Refining a minibinder against a Streptomyces DUF6545 protein

The binder covers a helical stretch of the target's surface, where greasy side chains lie among charged ones, along with the loops on either side. The target is a DUF6545 domain-containing protein from Streptomyces, possibly just one domain of it, and the binder is a 63-residue miniprotein with two helices. All structures and changes in binding here are computed, not measured.

Target sequence: MWTGISSPPTCPHRSSCSPASPPPSASPSPGSRPPAVDNLRAWRRYRLLKPLCAELQTLRAPTEGIIRWWDPPVVRLARQEIAIWDGVLACSPYLDDQVRMTAYAEAVASLAADGTSSVRSPHQATVVAEAAMLAAARMQVSHDAGAEVPARAGTLESISEPHLMVLLSRALSSSPIVAQARQAAARMATSHD

Starting binder: NRIRRIIILLLKLIRIIRLMAIIKKYIKKGSNPKERRSYERLYNRAKRRAERIFDELRYRFFR

Predicted structure:
């Protein structure tokens, strides 16, 4: 329960107090967050994170086998974000920095080839590169029970910032560079045996 | 670089603590024991994530 500290009974401003009796009866709940706004934001974010959640879906424990249709959007988002973090943790041993560097070079080249000199998204190439690394790692988890640790371990920094997490999710579903990395990893995983 | 990584981990920790607070509200509201247990499990998963982030912050701070 959020019990906001009620306004002090004393006048906090010398001149602001003058508009007549400053209301010592401040509203009883100063932390009135509009629930509709919170749920709308949660619903939008929930939909934007669906591709990322879907990429990692088979790595999650089936602890959420029963989806409650009446769950509020903020709860649905919380379940989704926690499941995403668990899935990323499962992919962590297979994150290969070489895949990231290759995808980064391709993303930079693709941006230059657009003919616009506006490199306005310093995160765009980084996010695409990390999405490619994650997608490749996801394929290795499915097929490589024996741990073949990459020569150079990668890290996934975009997952830690809420805005970049959305961009990562978008790159997983829309980037051809990511799709190529996923296909290459899938080919190596099936030929491993 | 190291400062940036610490800031990123702090933002992640703040986000998960906010998610835990949201979940805890629904634990308190739950009148159905099965629903309450489901929210409690989710809360505990989030708590373990927060503990791992905190441990990682401590580890990086000393290195």
């Amino acid at each position: 329960m959020w019990t906001g500290i009620s306004s002090p009974p004393t006048c906090p401003h010398r001149s602001s107090c003058s508009p007549a009796s400053p209301p010592p009866s401040a509203s009883p709940s100063p932390g009135s967050r509009p629930p509709a706004v919170d749920n709308l934001r949660a619903w939008r974010r929930y939909r934007l994170l669906k591709p990322l959640c879907a990429e990692l879906q088979t790595l999650r424990a089936p602890t959420e086998g029963i989806i409650r249709w009446w769950d509020p959007p903020v709860v649905r988002l919380a379940r989704q974000e926690i499941a995403i973090w668990d899935g990323v943790l499962a992919c962590s041993p297979y994150l290969d920095d070489q895949v990231r560097m290759t995808a980064y070079a391709e993303a930079v080249a693709s941006l230059a080839a657009d003919g616009t000199s506006s490199v306005r998204s310093p995160h765009q190439a980084t996010v695409v590169a990390e999405a490619a690394m994650l997608a490749a790692a996801r394929m290795q988890v499915s097929h490589d029970a024996g741990a073949e640790v990459p020569a150079r371990a990668g890290t996934l920094e975009s997952i830690s910032e809420p805005h970049l997490m959305v961009l990562l999710s978008r790159a997983l579903s829309s980037s051809p560079i990511v799709a190529q990395a996923r296909q290459a990893a899938a080919r190596m995983a099936t030929s491993h045996d | 670089n190291r400062i940036r990584r610490i800031i990123i981990l702090l933002l992640k920790l703040i986000r998960i603590i906010r998610l835990m607070a949201i979940i805890k509200k629904y634990i308190k509201k739950g009148s159905n024991p099965k629903e309450r247990r489901s929210y409690e499990r989710l809360y505990n998963r989030a708590k373990r994530r927060a503990e791992r982030i905190f441990d990682e912050l401590r580890y990086r701070f000393f290195r």

Every mutation is in the binder. Each variant is built on, and compared with, the best design so far, called the incumbent.

True or false: Ile23→Phe would favor binding? Ile23, in the first helix, rests against target Ala78.

Prediction: False; it would disfavor binding. No reliable pose emerges, perhaps because the ring is too bulky for this spot.

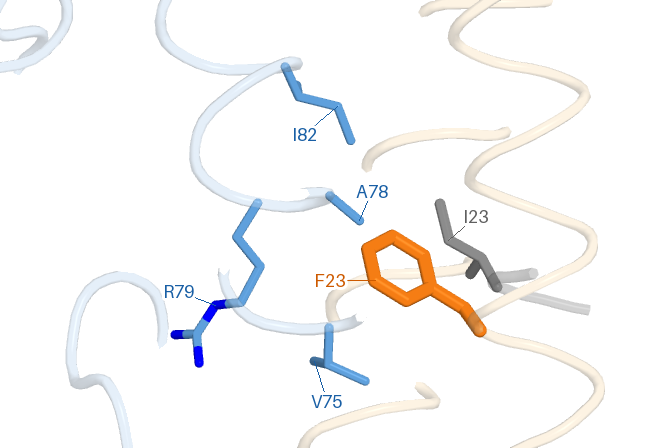
Ile23→Phe beside target Val75, Ala78, Arg79 and Ile82, with the old side chain gray, the new one orange and target residues blue. These views use one predicted model apiece and draw its polar contacts as dashes; the description keeps to bonds found in a majority of the models.

Can Tyr26→Leu/Arg45→Tyr/Arg52→Lys out-bind the incumbent? Tyr26, in the first helix, covers target Pro72, Val74 and Val75. In the second, Arg45 forms salt bridges with target Glu64 and Asp86, hydrogen-bonds to Thr63 and touches Ile82, while Arg52 grazes target Leu89.

Prediction: No, it falls short. The complex cannot be modelled with confidence, and no single mutation can be blamed.

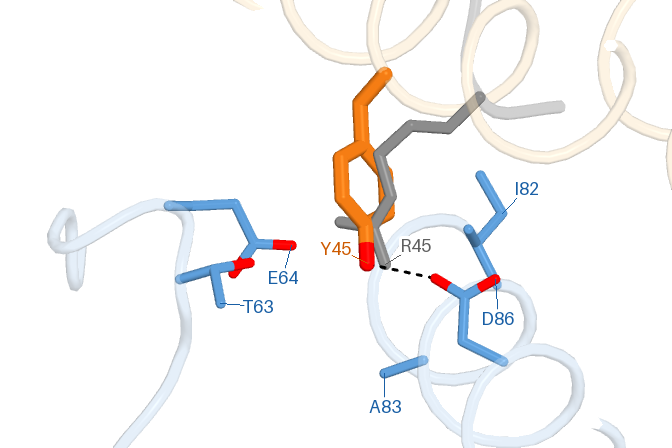
Arg45→Tyr near target Thr63, Glu64, Ile82 and Asp86.

How does Glu35→Trp affect the favorability of binding? Glu35, early in the second helix, only brushes target Trp70.

Prediction: It goes down. With no dependable pose the cause is unclear, though a second large ring may not fit beside the target's.

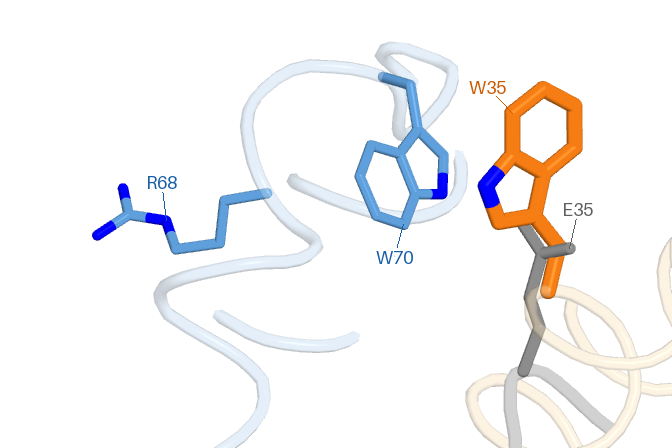
Glu35→Trp near target Arg68 and Trp70.

What outcome is expected from Ile8→Val/Glu35→Lys/Arg52→Lys? Ile8, in the first helix, lightly touches target Glu157 and Ser160. Glu35 and Arg52 make similarly faint contact with target Trp70 and Leu89, respectively.

Prediction: Binding is likely much improved, and this becomes the incumbent. The binder shifts, and its Leu19 leaves target Glu81. Lys35 now lies against target Trp70, while Val8 and Lys52 only skim the surface. A positive charge beside an aromatic ring is often favorable, but the gain belongs to the three mutations together.

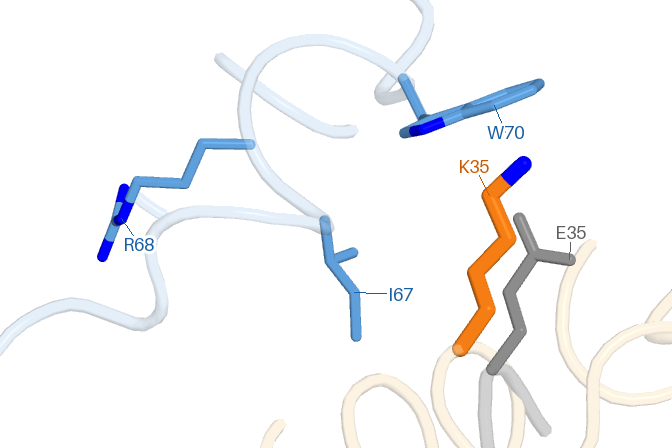
Glu35→Lys near target Ile67, Arg68 and Trp70.

Will Arg49→Leu let the binder engage the target more strongly? Arg49, in the second helix, lies on target Trp85, Asp86 and Leu89, with a salt bridge to Asp86.

Prediction: Yes, more strongly, and the mutation is kept. Leu49 retains those neighbors and adds target Ile82. Filling this largely hydrophobic patch seems worth more than the lost salt bridge.

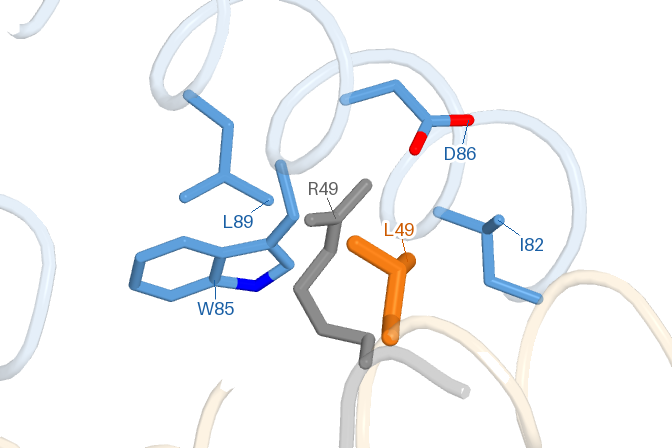
Arg49→Leu among target Ile82, Trp85, Asp86 and Leu89.

True or false: Leu11→Lys/Ile16→Val/Arg45→Tyr would favor binding? Leu11 and Ile16, in the first helix, have no lasting target contact in the incumbent. Arg45 touches target Ile82 and pairs with Asp86, but sits near the like-charged target Arg60.

Prediction: True, and all three carry forward. Lys11 meets target Ser160 and forms a salt bridge with Glu161, and Val16 reaches target Trp85. Tyr45 contacts target Glu64 and Ile82 and hydrogen-bonds to Asp86, plausibly also relieving repulsion. Binder Lys52 gains a salt bridge to target Asp86, while binder Tyr39 loses its hydrogen bond to target Asp71. The credit cannot be divided, but Tyr45, part of an earlier losing combination, is evidently acceptable here.

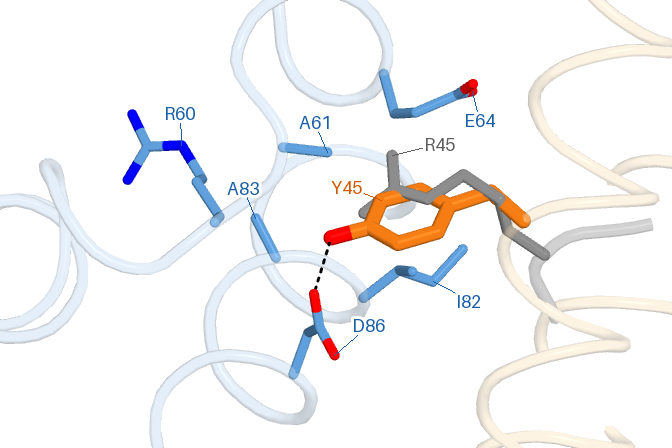
Arg45→Tyr near target Arg60, Glu64, Ile82 and Asp86.

Can Arg5→Leu/Lys25→Met/Tyr26→Arg out-bind the incumbent? In the first helix, Arg5 leans on target Thr155, Lys25 has no consistent partner, and Tyr26 covers target Pro72 and Val75.

Prediction: No, it falls far short. Leu5 scarcely reaches target Thr155, Met25 finds no partner, and Arg26 keeps the tyrosine's neighbors. A charge may suit that nonpolar patch poorly, though the weakened contact at position 5 could also matter.

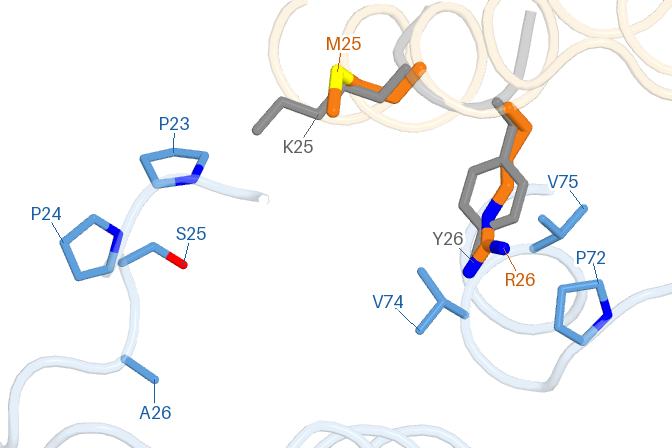
Tyr26→Arg and Lys25→Met, with target Pro72, Val74, Val75 and the stretch from Pro23 to Ala26.

How does Lys29→Phe affect the favorability of binding? Lys29, at the end of the first helix, makes no stable target contact.

Prediction: It is essentially unaffected, so the incumbent stays. Phe29 makes none either, presumably leaving its ring with nothing to contribute.

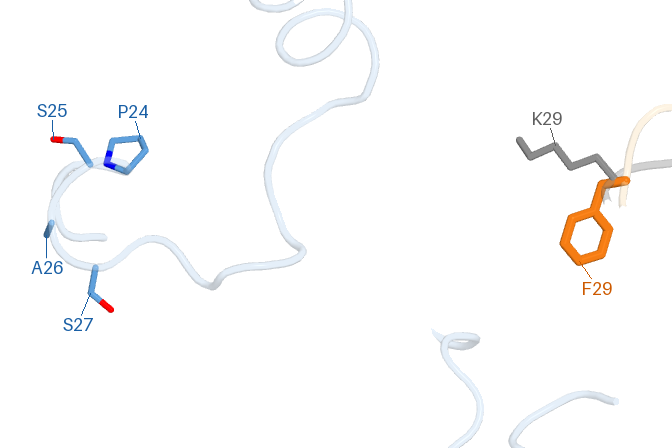
Lys29→Phe with target Pro24, Ser25, Ala26 and Ser27.

What outcome is expected from Val8→Ile/Ile22→Val/Arg41→Tyr? Val8 contacts target Thr155 and Glu157, and Ile22, also in the first helix, grazes target Val74. Arg41, in the second, lies near the like-charged target Arg68.

Prediction: Binding is likely impaired. Ile8 keeps only target Glu157, Val22 still grazes target Val74, and Tyr41 meets target Glu64. Binder Tyr39 even regains its hydrogen bond, so the contacts do not readily explain the loss.

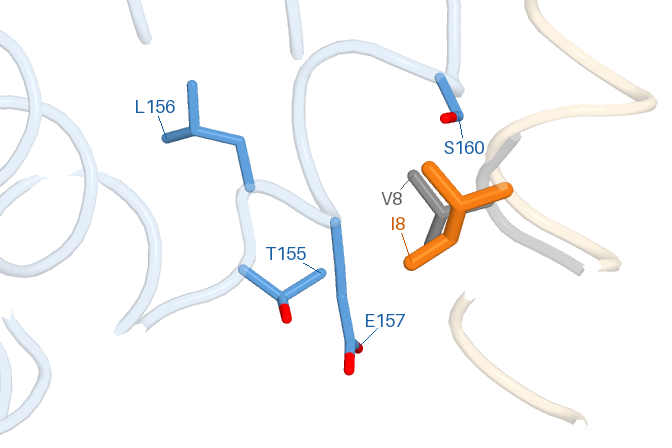
Val8→Ile near target Thr155, Leu156, Glu157 and Ser160.

Will Leu49→Phe let the binder engage the target more strongly? Leu49 nestles against target Ile82, Trp85 and Asp86.

Prediction: No, far less strongly. Phe49 trades target Ile82 for Leu89. Binder Leu19 also loses target Ile82, and binder Lys52 loses its salt bridge. Despite new contacts for binder Ile23 and Tyr26, the larger ring appears to unsettle the central packing.

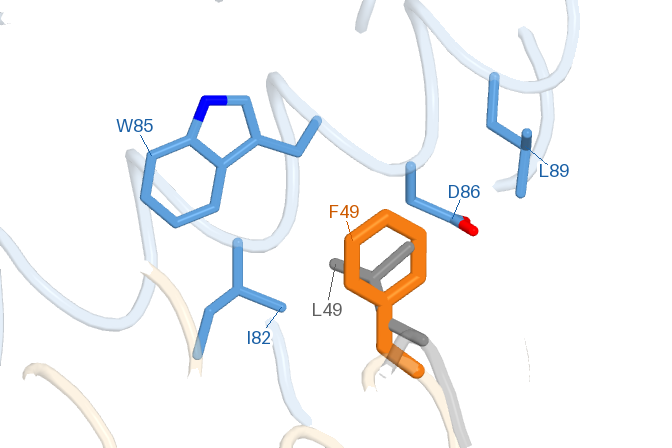
Leu49→Phe among target Ile82, Trp85, Asp86 and Leu89.

True or false: Lys35→Leu would favor binding? Lys35 lies against target Trp70.

Prediction: False; it would strongly disfavor binding, and no trustworthy pose is found. Lysine's long, positively charged chain may offer the target's ring something that glutamate, tryptophan and leucine do not.

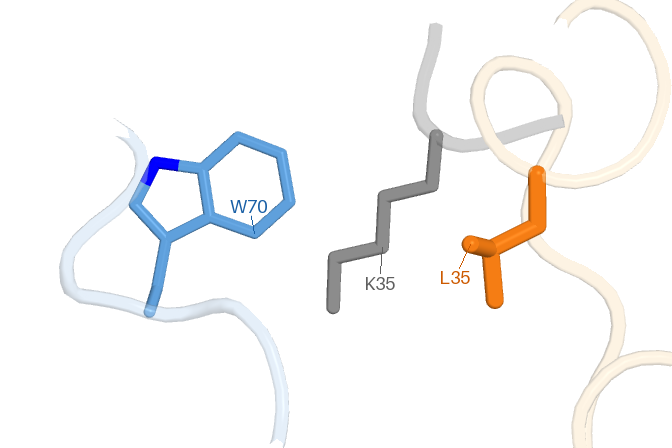
Lys35→Leu beside target Trp70.

Can Lys12→Leu out-bind the incumbent? Lys12, in the first helix, touches target Trp85.

Prediction: Yes, it can, and it becomes the incumbent. Leu12 keeps target Trp85 and adds Ile159 and Ser160. Binder Leu19 also reaches target Trp85, although binder Lys52 leaves target Leu89. A branched hydrocarbon probably fills the space between the target's tryptophan and isoleucine better than a charged chain.

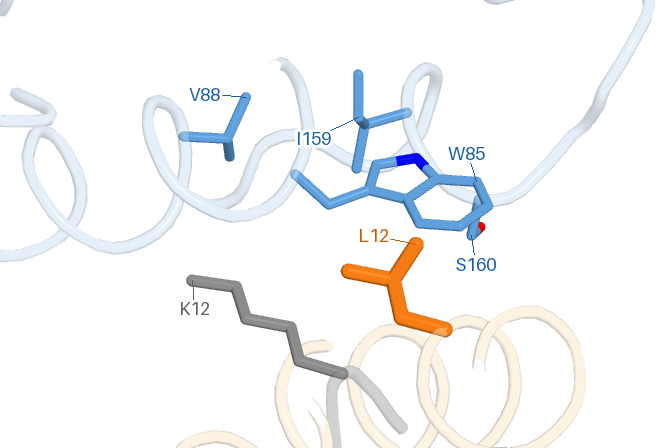
Lys12→Leu near target Trp85, Val88, Ile159 and Ser160.

How does Arg15→Phe affect the favorability of binding? Arg15, in the first helix, pairs with target Glu81 and rests on Trp85 and Pro162, close to the target's own Arg45.

Prediction: It is about unchanged, so Arg15 stays. Phe15 contacts target Trp85, Ser160 and Pro162. Added packing and reduced repulsion may offset the missing salt bridge.

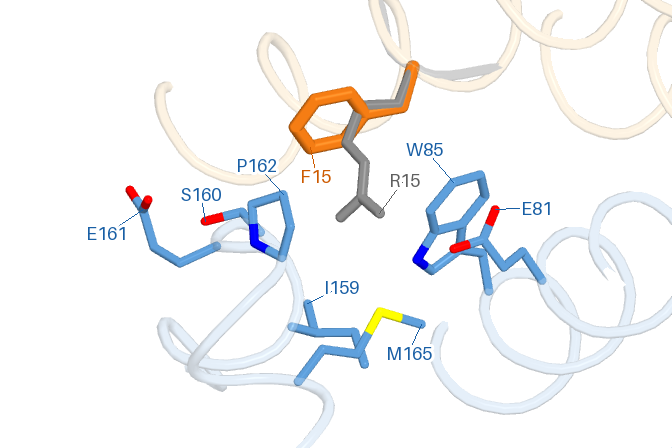
Arg15→Phe near target Glu81, Trp85, Ser160 and Pro162.

What outcome is expected from Phe62→Tyr? Phe62, near the end of the second helix, has no regular target contact.

Prediction: Binding is likely comparable, and the incumbent stands. Tyr62 also stays off the target, so its hydroxyl apparently has nothing to add.

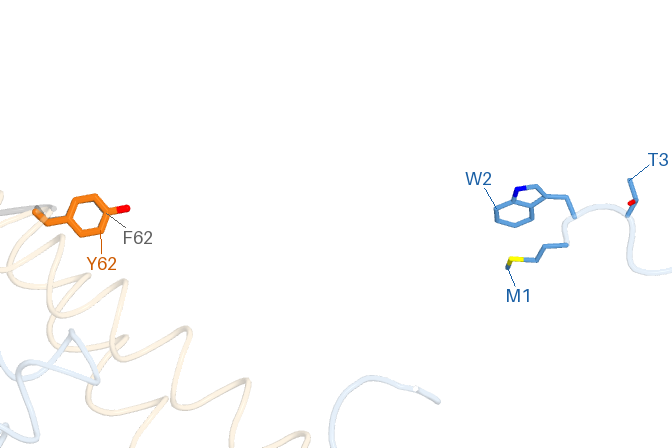
Phe62→Tyr with target Met1, Trp2 and Thr3.

Will Leu49→Gln let the binder engage the target more strongly? Leu49 still sits on target Ile82, Trp85 and Asp86.

Prediction: No, less strongly. Gln49 keeps only target Asp86, and new contacts from binder Tyr45 and Lys52 do not compensate. Like arginine and phenylalanine, it misses target Ile82, suggesting that this site needs both leucine's shape and its nonpolar character.

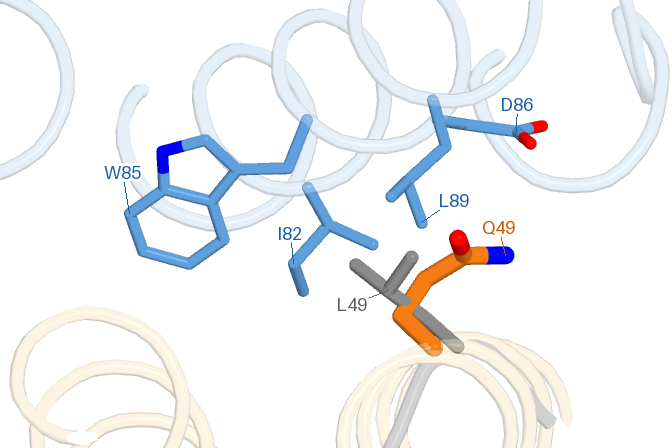
Leu49→Gln among target Ile82, Trp85, Asp86 and Leu89.

True or false: Val8→Ile alone would favor binding? Val8 now touches target Glu157.

Prediction: False; binding would be about the same, and Val8 stays. Ile8 adds target Ser160 just as binder Leu12 loses it. This hints that position 8 drove neither the earlier gain nor the earlier loss that involved it, though the background has since changed.

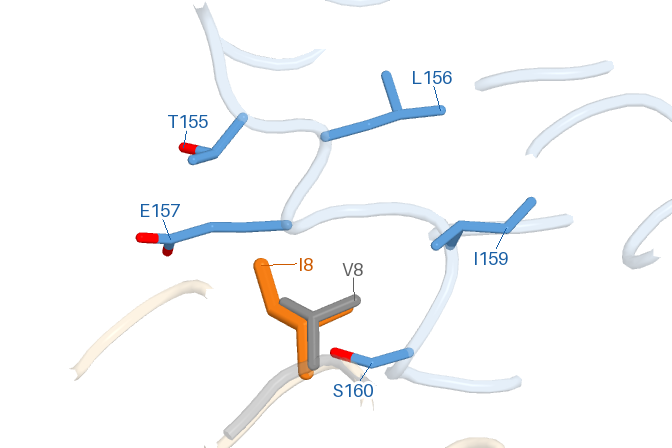
Val8→Ile near target Glu157, Ile159 and Ser160.

Can Lys11→Arg/Leu19→Phe/Leu42→Tyr out-bind the incumbent? Lys11 touches target Ser160 and pairs with Glu161. Leu19, in the first helix, covers target Ala78, Ile82 and Trp85, and Leu42, in the second, meets target Arg79 and Ile82.

Prediction: No, it falls far short. Arg11 preserves the lysine's contacts, and Phe19 adds target Glu81. Tyr42 leaves target Ile82 for Val75 and a hydrogen bond to Asp71, while binder Ser38 loses its hydrogen bond to target Arg79. Two new rings may crowd the core, but neither is tested alone.

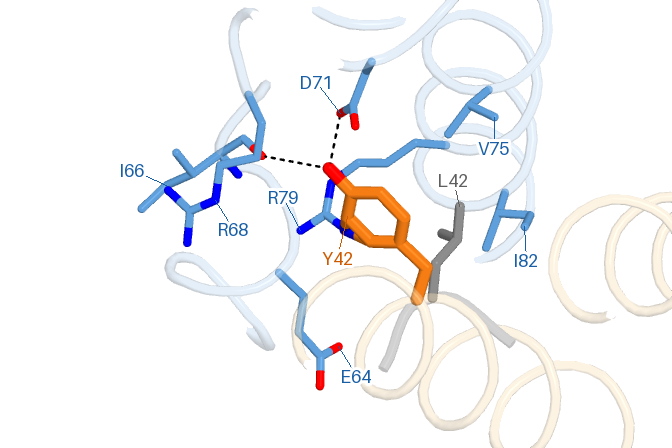
Leu42→Tyr near target Asp71, Val75, Arg79 and Ile82.

The best design overall is the variant that introduced Lys12→Leu. It carries Ile8→Val/Leu11→Lys/Lys12→Leu/Ile16→Val/Glu35→Lys/Arg45→Tyr/Arg49→Leu/Arg52→Lys and is predicted to bind far better than the start, with a confidently modelled interface.

Final binder: NRIRRIIVLLKLLIRVIRLMAIIKKYIKKGSNPKKRRSYERLYNYAKRLAEKIFDELRYRFFR

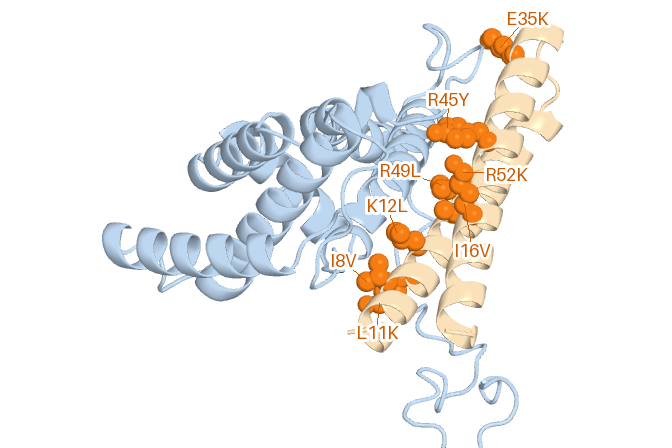
The final complex, with the target pale blue, the binder pale orange and side chains that differ from the start as orange spheres.

What does this target want from a binder? The predictions favor compact hydrophobic side chains over target Ile82 and Trp85. Leucines at binder positions 12 and 49 have direct support, and Val16, Leu19, Leu42 and Ala46 complete that core. Around it, they favor binder Lys35 against target Trp70. The best design also uses Tyr26 on target Pro72 and Val75, hydrogen bonds from Ser38 to target Arg79 and from Tyr45 to target Asp86, and salt bridges from Arg4, Lys11, Arg15 and Lys52 to target Glu157, Glu161, Glu81 and Asp86, respectively. Most of these are never tested singly, and phenylalanine serves about as well at position 15.

The predictions argue against phenylalanine at binder positions 23 and 49, polar or charged residues at 49, and leucine or tryptophan at 35. On evidence from combined mutations only, they also discourage replacing Tyr26 or putting rings at 19 and 42. The changes tried at 29 and 62, which make no lasting contact, offer no predicted gain.